Reading an antibody interface on a response regulator, one substitution at a time

The target is a response regulator transcription factor from the bacterial phylum Chloroflexota, and the sequence used here may be only one domain of it. Response regulators are typically the output half of bacterial two-component signalling systems. The binder is an antibody Fv, a heavy and a light variable domain. Nothing here has been tested for binding: the structures and the effects of the substitutions alike come out of a structure prediction model.

Target sequence: MARAEAVLRRVKGKVQQVLTRGAITLNETTGAVTVDDEPVALSQAQMALLATFMRHPNQVLTREQLISLTFSNDFEGFDRAIDSQIARLRKQINRDGREPIQTVYGAGYRFVSEDA

Starting binder, heavy and light variable domains: VH: EVQLQQSGPELVQPGASVKISCKTSGYSLDDDGMHWVKQSHGKSLEWIGGIDLIKGEISYKQSFKDKATLTVDKSSSTAYMELNSLTSEDSAVYYCATIDDGYWGQGTLVTVSA VL: DILLTQSPAILSVSPGERVSFSCRASQSVKIILHWFQQRINGSPRLLIEYTKFLASGIPSRFSGSGSGTDFTLTINSVESEDIADYYCQQSYSAVETFGSGTKLEIK

Predicted starting complex, target first:
């Protein structure tokens, strides 16, 4: 019983998770996002992209990797929208002197974090 | 706070042209784009075309390639659609919309007199 | 062009009922399927993007599901403010298309 329950918890159970990278805090369960402790309003798609970036700090992610990690599908046509979604996400999380999502020209995007 | 303000209604003669404006405020076009949609009275929505300003691409539905011309003036944050050679079948409400944010203009009624 | 077929054309339900809207694509659009609401005399309003992600400010009674060619929008407890036309739209192709729409009526 106890061993089976522990295995099921590792496979099934997700405890409420809060991700923090620098000034950005994301509660994956509630969808609450703050930057410098101030709430920001994101769509569910933008929040999912932010969570993907925060789980892969300092890693260059291609557009295909962002789609696959965020939407769980390999998708050829989504690259027409991904740049726009990232631009909108940047508008919500960028502050003077801090731009955590960087374009890596010819490769994709990187979330820069000193915490990683 | 984000607003897409379209130009007012048009009553025009067959064969004329009309240019509809869509001015954005509280939102920058530079990082997105604009697409346009036709809705004839009592009918579904019909995609006309769009400008993707990130990739610098313009796409049209085939049936509108010779009917519509889409442009953007970035300095005024205004998108435009020109419809040429109007017929009664072009009478409709025309909307502008941001592609992925779901912000829509109020619509512009175009009536082509019989 | 990718044809989106919505059924039925009209749904008539009582307040508090669960309702589902169907959208079928003529070829796979993967998950790149969006849902819009249009109230009478109003502009379209984005409800759901990429099959299942709620747009900002949309109530949780709305949900979406599907993949490939078959998609569903669900309202789990219909309210009177939900009287509207509902459209699906795909942006998988460079040429985007809308479905024919389903009108929701409240008895």
């Amino acid at each position: 019983m106890a061993r089976a329950e522990a295995v099921l918890r590792r496979v099934k159970g997700k405890v409420q998770q809060v991700l923090t990278r620098g000034a950005i805090t994301l509660n994956e369960t509630t969808g609450a996002v703050t930057v410098d402790d101030e709430p920001v309003a994101l769509s569910q798609a933008q929040m999912a992209l932010l969570a993907t970036f925060m789980r892969h700090p300092n890693q260059v992610l291609t557009r295909e990797q962002l789609i696959s990690l965020t939407f769980s599908n390999d998708f050829e046509g989504f690259d027409r929208a991904i740049d726009s979604q990232i631009a909108r996400l940047r508008k919500q999380i960028n502050r003077d002197g801090r731009e955590p999502i960087q374009t890596v020209y010819g490769a994709g995007y990187r979330f820069v974090s000193e915490d990683a | 706070e984000v607003q897409l303000q379209q130009s007012g209604p048009e009553l025009v003669q067959p064969g004329a042209s009309v240019k509809i404006s869509c001015k954005t405020s509280g939102y920058s076009l530079d990082d997105d784009g604009m697409h346009w949609v036709k809705q004839s009275h009592g009918k579904s929505l019909e995609w006309i075309g769009g400008i993707d300003l990130i990739k610098g691409e313009i796409s049209y539905k085939q049936s509108f390639k010779d009917k519509a011309t889409l442009t953007v003036d970035k300095s005024s944050s205004t998108a435009y659609m020109e419809l040429n050679s109007l017929t009664s079948e072009d009478s409709a409400v025309y909307y502008c919309a941001t592609i992925d944010d779901g912000y829509w203009g109020q619509g512009t009624l175009v009536t082509v007199s019989a | 062009d990718i044809l989106l077929t919505q059924s039925p054309a009209i749904l008539s339900v009582s307040p508090g009922e669960r309702v589902s809207f169907s959208c079928r694509a003529s070829q796979s659009v993967k998950i790149i399927l969006h849902w819009f609401q249009q109230r009478i005399n109003g502009s379209p309003r984005l409800l759901i993007e990429y099959t299942k992600f709620l747009a900002s400010g949309i109530p949780s009674r709305f949900s979406g599901s599907g993949s490939g060619t078959d998609f569903t929008l669900t309202i789990n407890s219909v309210e009177s403010e939900d009287i509207a036309d509902y459209y699906c739209q795909q942006s998988y192709s460079a040429v985007e298309t809308f479905g024919s729409g389903t009108k929701l009526e409240i008895k």

Residues are numbered sequentially along each chain as shown, not by an antibody numbering scheme. The prefix H: marks the binder's heavy chain and L: its light chain; target residues are called target residues.

What does the site offer? It combines helices and loops. Target Ala45, Phe71, Phe78 and Ala81 make a greasy patch. Target Arg80, Arg88 and Lys91 bring positive charge, while a loop with target Asp74 and Glu76 brings negative charge. In the starting model, H:Asp31 forms a salt bridge with target Lys91, and H:Asp32 and H:Asp100 do so with target Arg88. The light chain covers the greasy patch with L:Ile32, L:Tyr50 and L:Phe53, while L:Glu49 hydrogen-bonds to target Ser43 and L:Leu54 meets target Gln44. Each step below is compared with the parent sequence, meaning the best design so far.

Begin at the third light-chain loop. L:Tyr92 lightly touches target Glu76, Gly77 and Arg80. What happens with the substitution L:Tyr92Leu, which removes the ring and its hydroxyl?

Prediction: almost nothing changes, and the parent sequence stays. Leucine keeps only a light touch on target Gly77. Since the tyrosine's own contacts are slight in this model, there is probably little to lose.

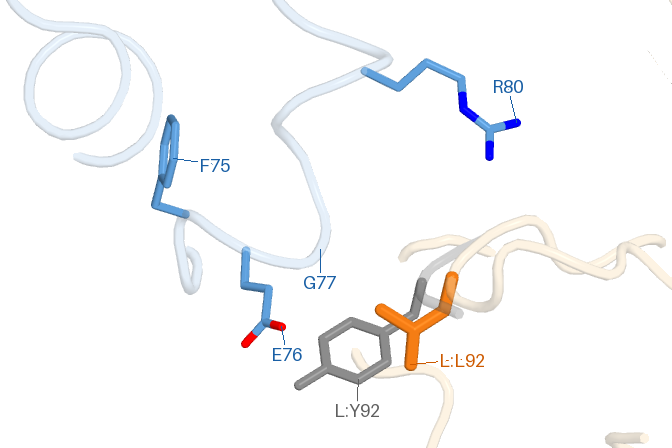
L:Tyr92Leu near target Phe75, Glu76, Gly77 and Arg80, with the old side chain gray, the new one orange and the target's residues blue. Dashes in these pictures mark polar contacts in a single prediction; the text counts only contacts that most of the models share.

Now a framework position beside the second light-chain loop. L:Glu49 hydrogen-bonds to target Ser43. Can a large aromatic residue stand in, as in L:Glu49Tyr?

Prediction: the substitution is strongly disfavored by the calculation, so glutamate stays. The model finds no placement it trusts, which leaves no new contacts to read. Loss of the acidic group that meets the serine is a plausible cause.

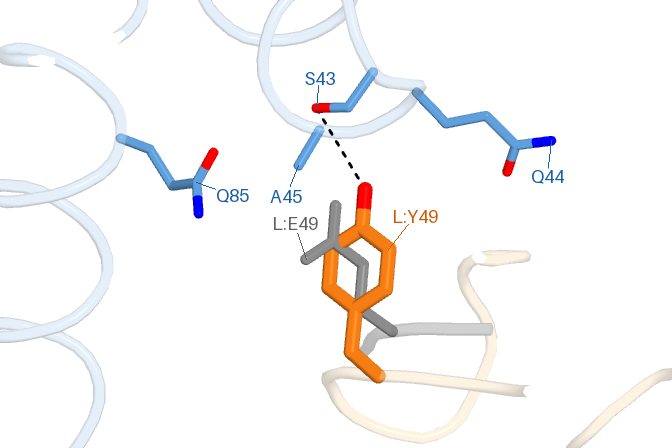
L:Glu49Tyr near target Ser43, Gln44, Ala45 and Gln85.

L:Phe53 lies against target Gln44, Ala45 and Phe71. Is any greasy side chain enough here? The step is L:Phe53Leu.

Prediction: the modelled interface deteriorates, and the parent sequence is kept. Again no reliable placement emerges. Leucine is still hydrophobic but smaller and without a ring, so it may cover this surface less well.

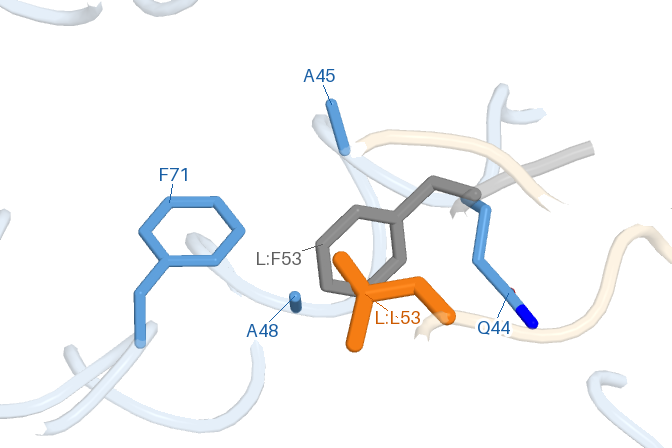
L:Phe53Leu near target Gln44, Ala45, Ala48 and Phe71.

L:Tyr50 sits on target Phe78 and Ala81. How much does its side chain matter? L:Tyr50Ala cuts it back to a single methyl group.

Prediction: a large loss. The calculation strongly disfavors alanine, the pose becomes unreliable, and tyrosine remains in the parent sequence. The likely reason is size, because alanine cannot fill the space of an aromatic ring.

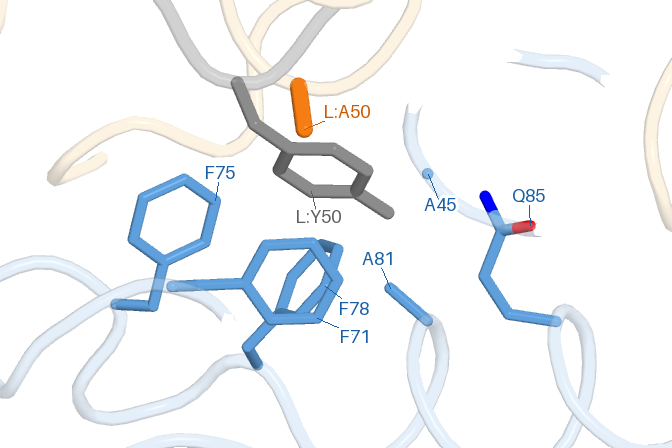
L:Tyr50Ala near target Ala45, Phe71, Phe75, Phe78, Ala81 and Gln85.

Return to L:Phe53, with its neighbors target Gln44, Ala45 and Phe71. What if the replacement carries a negative charge, as in L:Phe53Asp?

Prediction: strongly disfavored, a heavier penalty than leucine brings at the same position. No trustworthy pose is left to inspect, and the parent sequence is unchanged. A charged group facing target alanine and phenylalanine is probably a poor match.

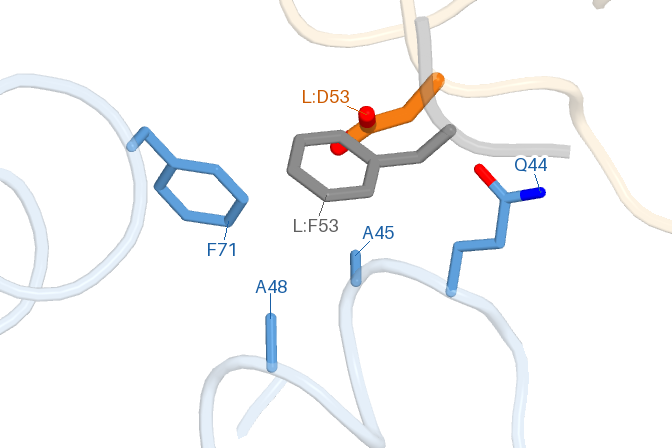
L:Phe53Asp near target Gln44, Ala45, Ala48 and Phe71.

Next door, L:Leu54 rests on target Gln44 and also hydrogen-bonds to it through its own backbone, including a backbone-to-backbone bond. Since any residue has a backbone, does the side chain matter? Consider L:Leu54Tyr.

Prediction: the modelled interface deteriorates, and leucine stays. With no dependable placement, the contacts do not show why. The greater bulk of tyrosine may disturb the fit, but that is only a guess.

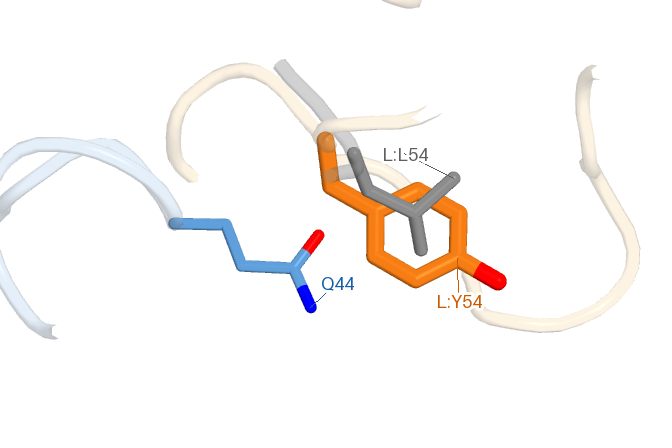
L:Leu54Tyr near target Gln44.

Back to L:Tyr50, over target Phe78 and Ala81. Serine keeps a hydroxyl but has no ring. Is the hydroxyl enough, in L:Tyr50Ser?

Prediction: no. Serine is strongly disfavored by the calculation, just as alanine is, and the model again gives no reliable pose. The parent sequence stands. Both results fit the idea that the ring, rather than a hydroxyl alone, is needed on this greasy patch.

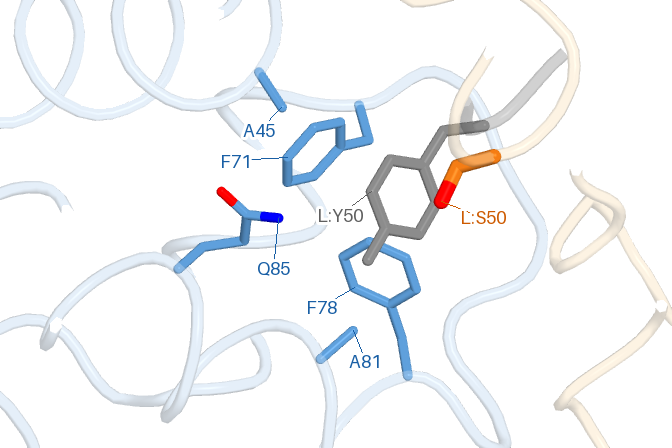
L:Tyr50Ser near target Ala45, Phe71, Phe78, Ala81 and Gln85.

On the heavy chain, H:Ile99 makes slight contact with target Arg88. Would a polar side chain suit this charged neighborhood better? The step is H:Ile99Gln.

Prediction: the calculation shows no real preference, so isoleucine is retained. Glutamine lightly touches target Arg80, Ser84 and Arg88, and elsewhere L:Lys30 gains a salt bridge with target Glu76. Contacts that are wider but still slight may add little.

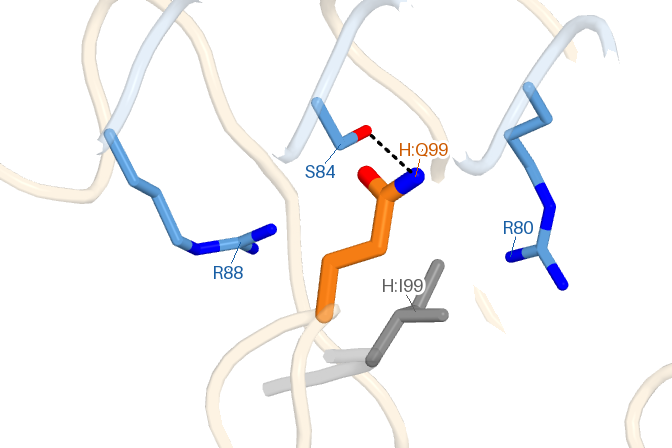
H:Ile99Gln near target Arg80, Ser84 and Arg88.

L:Ile32 rests on target Phe78. Leucine has the same number of atoms but branches at a different point. Can so small a difference matter, in L:Ile32Leu?

Prediction: the modelled interface improves by a large margin, and L:Leu32 enters the parent sequence. Leucine now meets target Gly77 as well as Phe78. Elsewhere, L:Lys30 gains a salt bridge with target Glu76 and L:Tyr50 a hydrogen bond to target Gln85. That salt bridge also appears with H:Ile99Gln, without benefit, so it is unlikely to be the whole story; better shape match at position 32 is a reasonable inference.

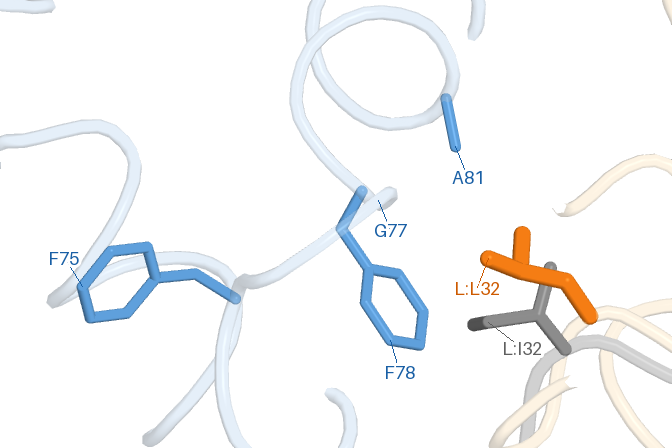
L:Ile32Leu near target Phe75, Gly77, Phe78 and Ala81.

In this new parent, L:Lys30 forms salt bridges with target Asp74 and Glu76. What does the interface do without that side chain, in L:Lys30Gly?

Prediction: glycine is disfavored, and lysine stays. The new residue makes no lasting contact with the target. Losing a positive charge that faces two acidic residues is the simplest explanation.

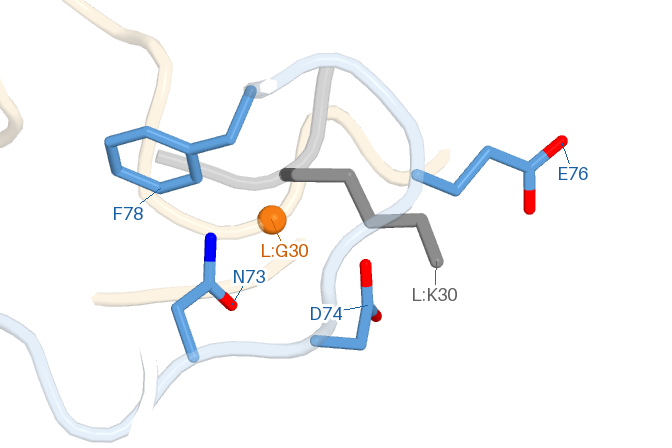
L:Lys30Gly near target Asn73, Asp74, Glu76 and Phe78.

H:Asp100 forms a salt bridge with target Arg88. Glutamate has the same charge on a longer side chain. Does the extra length help or hinder in H:Asp100Glu?

Prediction: the substitution is favored by the calculation, and H:Glu100 joins L:Leu32 in the parent sequence. Yet the glutamate itself only grazes target Ala81, Ser84 and Arg88. Its neighbor H:Asp101 takes up the salt bridge with target Arg88, and the backbone of L:Ser91 gains a hydrogen bond to target Arg80. The gain may therefore come from this rearrangement rather than from the new side chain's own contacts.

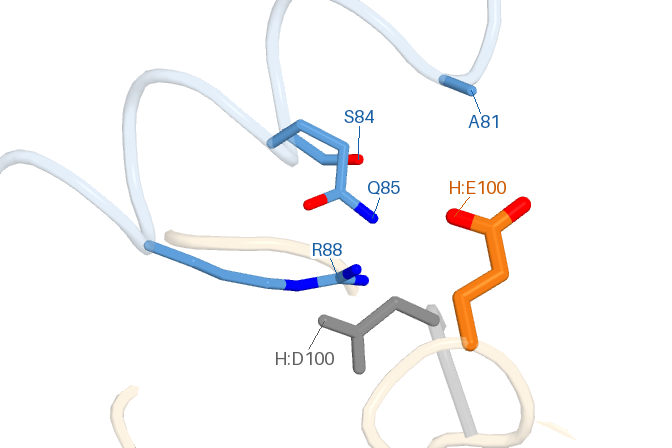
H:Asp100Glu near target Ala81, Ser84, Gln85 and Arg88.

L:Tyr50 now reaches target Ala45, Phe71, Phe78, Ala81 and Gln85, with a hydrogen bond to the glutamine. If an aromatic ring is useful, is a larger one more so? The step is L:Tyr50Trp.

Prediction: the modelled interface deteriorates, so tyrosine is kept. Tryptophan adds contact with target Ile67 but gives up target Ala45 and the hydrogen bond to Gln85. Nearby, L:Lys30 gains contacts with target Glu76 and Phe78, while L:Leu32 loses target Gly77 and L:Tyr92 loses target Glu76. The extra bulk probably costs more than it adds.

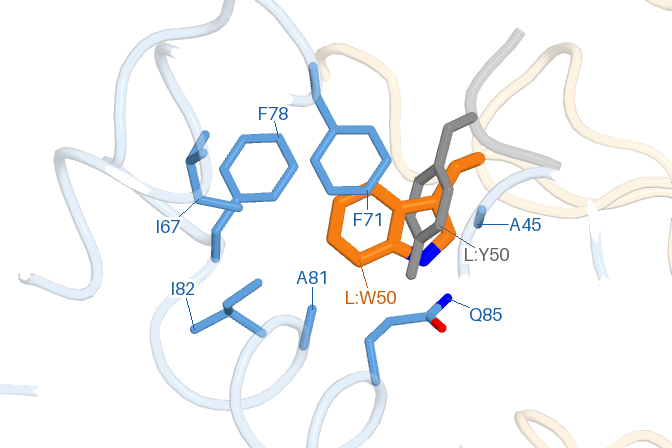
L:Tyr50Trp near target Ala45, Ile67, Phe71, Phe78, Ala81, Ile82 and Gln85.

H:Asp101 holds the salt bridge with target Arg88. Must it be charged? H:Asp101Asn keeps nearly the same size and removes the charge.

Prediction: the result is about level, and aspartate remains. Asparagine still lies against target Arg88 and hydrogen-bonds to it, and L:Lys30 gains contact with target Asp74. A polar contact may be an adequate substitute for the charged one here.

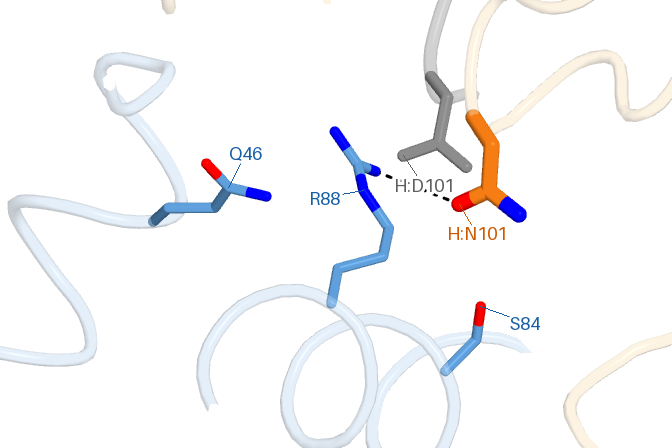
H:Asp101Asn near target Gln46, Ser84 and Arg88.

At the edge of the site, H:Ser28 lightly touches target Lys91. Does one more methyl group count, in H:Ser28Thr?

Prediction: hardly at all; the parent sequence is unchanged. Threonine makes the same slight contact, which is consistent with the flat result.

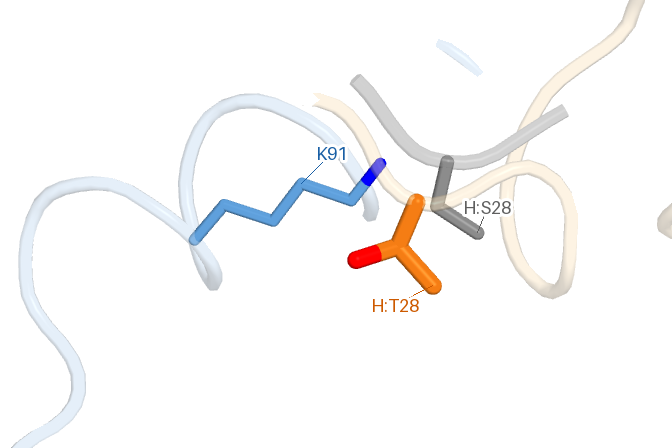
H:Ser28Thr near target Lys91.

L:Ile31 packs against target Phe71, Asn73 and Phe78. Methionine is also hydrophobic, but longer and unbranched. Is it an equal exchange, in L:Ile31Met?

Prediction: far from it. The substitution is strongly disfavored, and isoleucine stays. Methionine turns to target Asp74 and Phe75 instead. L:Lys30 loses its salt bridge with target Asp74, and L:Tyr92 loses its hydrogen bond to target Glu76 and its packing on Gly77. The different side-chain shape seems to upset the surrounding contacts.

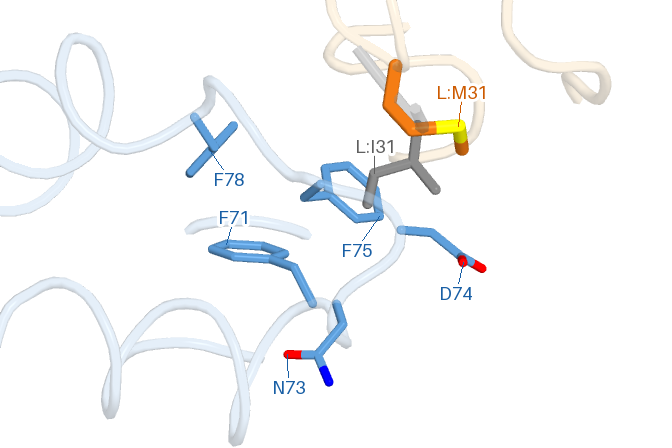
L:Ile31Met near target Phe71, Asn73, Asp74, Phe75 and Phe78.

L:Glu49 hydrogen-bonds to target Ser43 and lies on target Ala45. Aspartate preserves the charge but is one carbon shorter. Is charge sufficient, in L:Glu49Asp?

Prediction: it is not, and the penalty is large; glutamate is retained. Aspartate only grazes target Ala45 and Gln85, and the bond to Ser43 is gone. L:Ile31 also loses target Asn73, and L:Ser91 its backbone bond to target Arg80. The shorter side chain probably cannot reach as well.

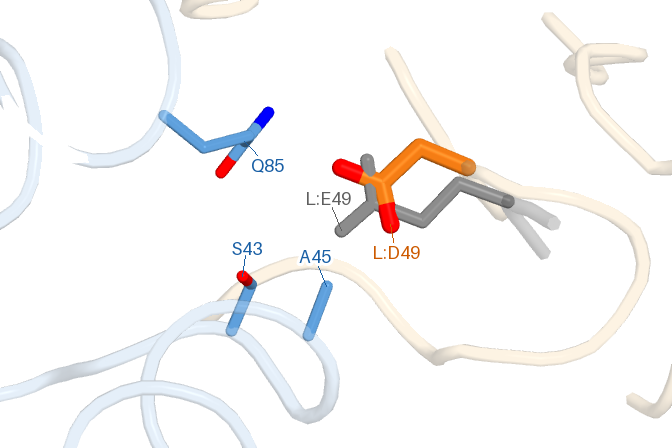
L:Glu49Asp near target Ser43, Ala45 and Gln85.

L:Leu32 covers target Gly77 and Phe78, with target Arg80 not far away. Could a negative charge make use of that arginine, in L:Leu32Asp?

Prediction: aspartate is strongly disfavored by the calculation, and the parent sequence holds. The whole pose shifts, and the new residue makes only slight contact with target Gly77 and Arg80. L:Ser56 gains target Ala41, but L:Lys30 loses its salt bridge with target Asp74, and L:Ile31 loses target Phe71 and Asn73. Replacing a greasy contact with a charged group is the likely problem.

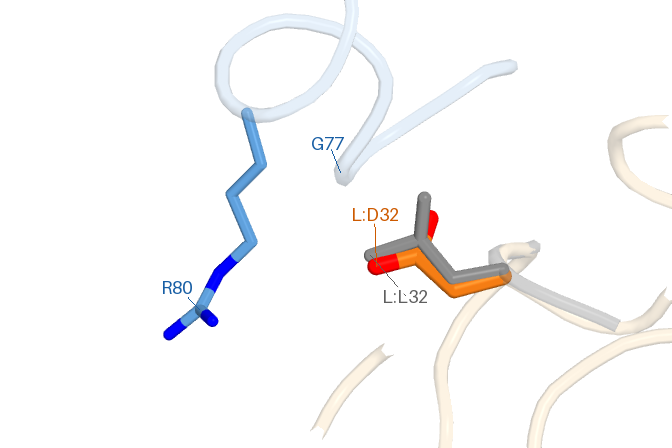
L:Leu32Asp near target Gly77 and Arg80, with the old binder laid onto the new pose.

H:Asp31 lightly touches target Ser84 and Lys91 in the current parent. Does a longer acid do more, in H:Asp31Glu?

Prediction: there is no meaningful change, and aspartate stays. Glutamate brushes target Ala87 and Lys91, so one slight set of contacts replaces another.

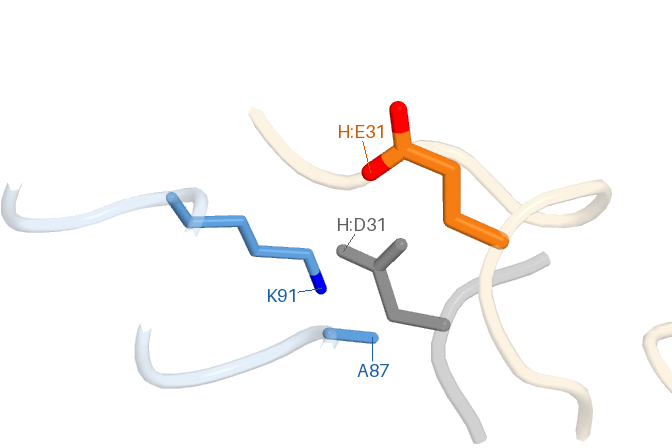
H:Asp31Glu near target Ala87 and Lys91.

The best design is therefore the starting binder with L:Ile32Leu/H:Asp100Glu. The calculation favors it strongly over the start, with moderate confidence in the predicted interface.

Final sequence, heavy and light variable domains: VH: EVQLQQSGPELVQPGASVKISCKTSGYSLDDDGMHWVKQSHGKSLEWIGGIDLIKGEISYKQSFKDKATLTVDKSSSTAYMELNSLTSEDSAVYYCATIEDGYWGQGTLVTVSA VL: DILLTQSPAILSVSPGERVSFSCRASQSVKILLHWFQQRINGSPRLLIEYTKFLASGIPSRFSGSGSGTDFTLTINSVESEDIADYYCQQSYSAVETFGSGTKLEIK

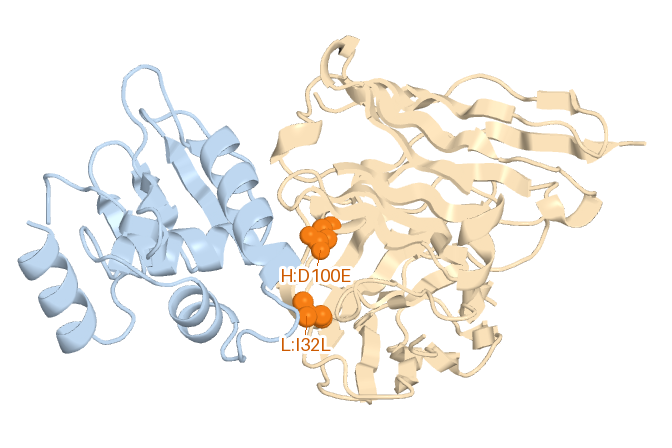
The whole final complex, with the target pale blue, the binder pale orange and the side chains that differ from the start shown as orange spheres.

What, then, does this target want from a binder? The predictions favor a light chain that carries most of the interface. On the greasy patch they favor tyrosine at L:50, where alanine, serine and tryptophan all fare worse, and phenylalanine at L:53, where leucine and aspartate do. Beside it, they favor leucine over isoleucine or aspartate at L:32, and isoleucine over methionine at L:31. At L:54 leucine is preferred to tyrosine, the only alternative tried.

The polar needs are just as specific. L:49 calls for glutamate, with both its acid and its length, since neither aspartate nor tyrosine replaces it. L:30 is best served by lysine facing target Asp74 and Glu76, although glycine is the only comparison. Near target Arg88, glutamate is favored at H:100, while H:101 accepts aspartate or asparagine.

The edge is more forgiving: the single substitutions at H:28, H:31 and H:99 barely register. So does the one at L:92, but it is tried only before L:Tyr92 gains its hydrogen bond to target Glu76, so its present value is open. The backbone bonds from L:Ser91 and L:Ser93 to target Arg80 are untested by any substitution at those positions.

What to avoid? The predictions warn against charge at L:32 and L:53, against small residues at L:50, and against assuming that a similar residue is an equal one.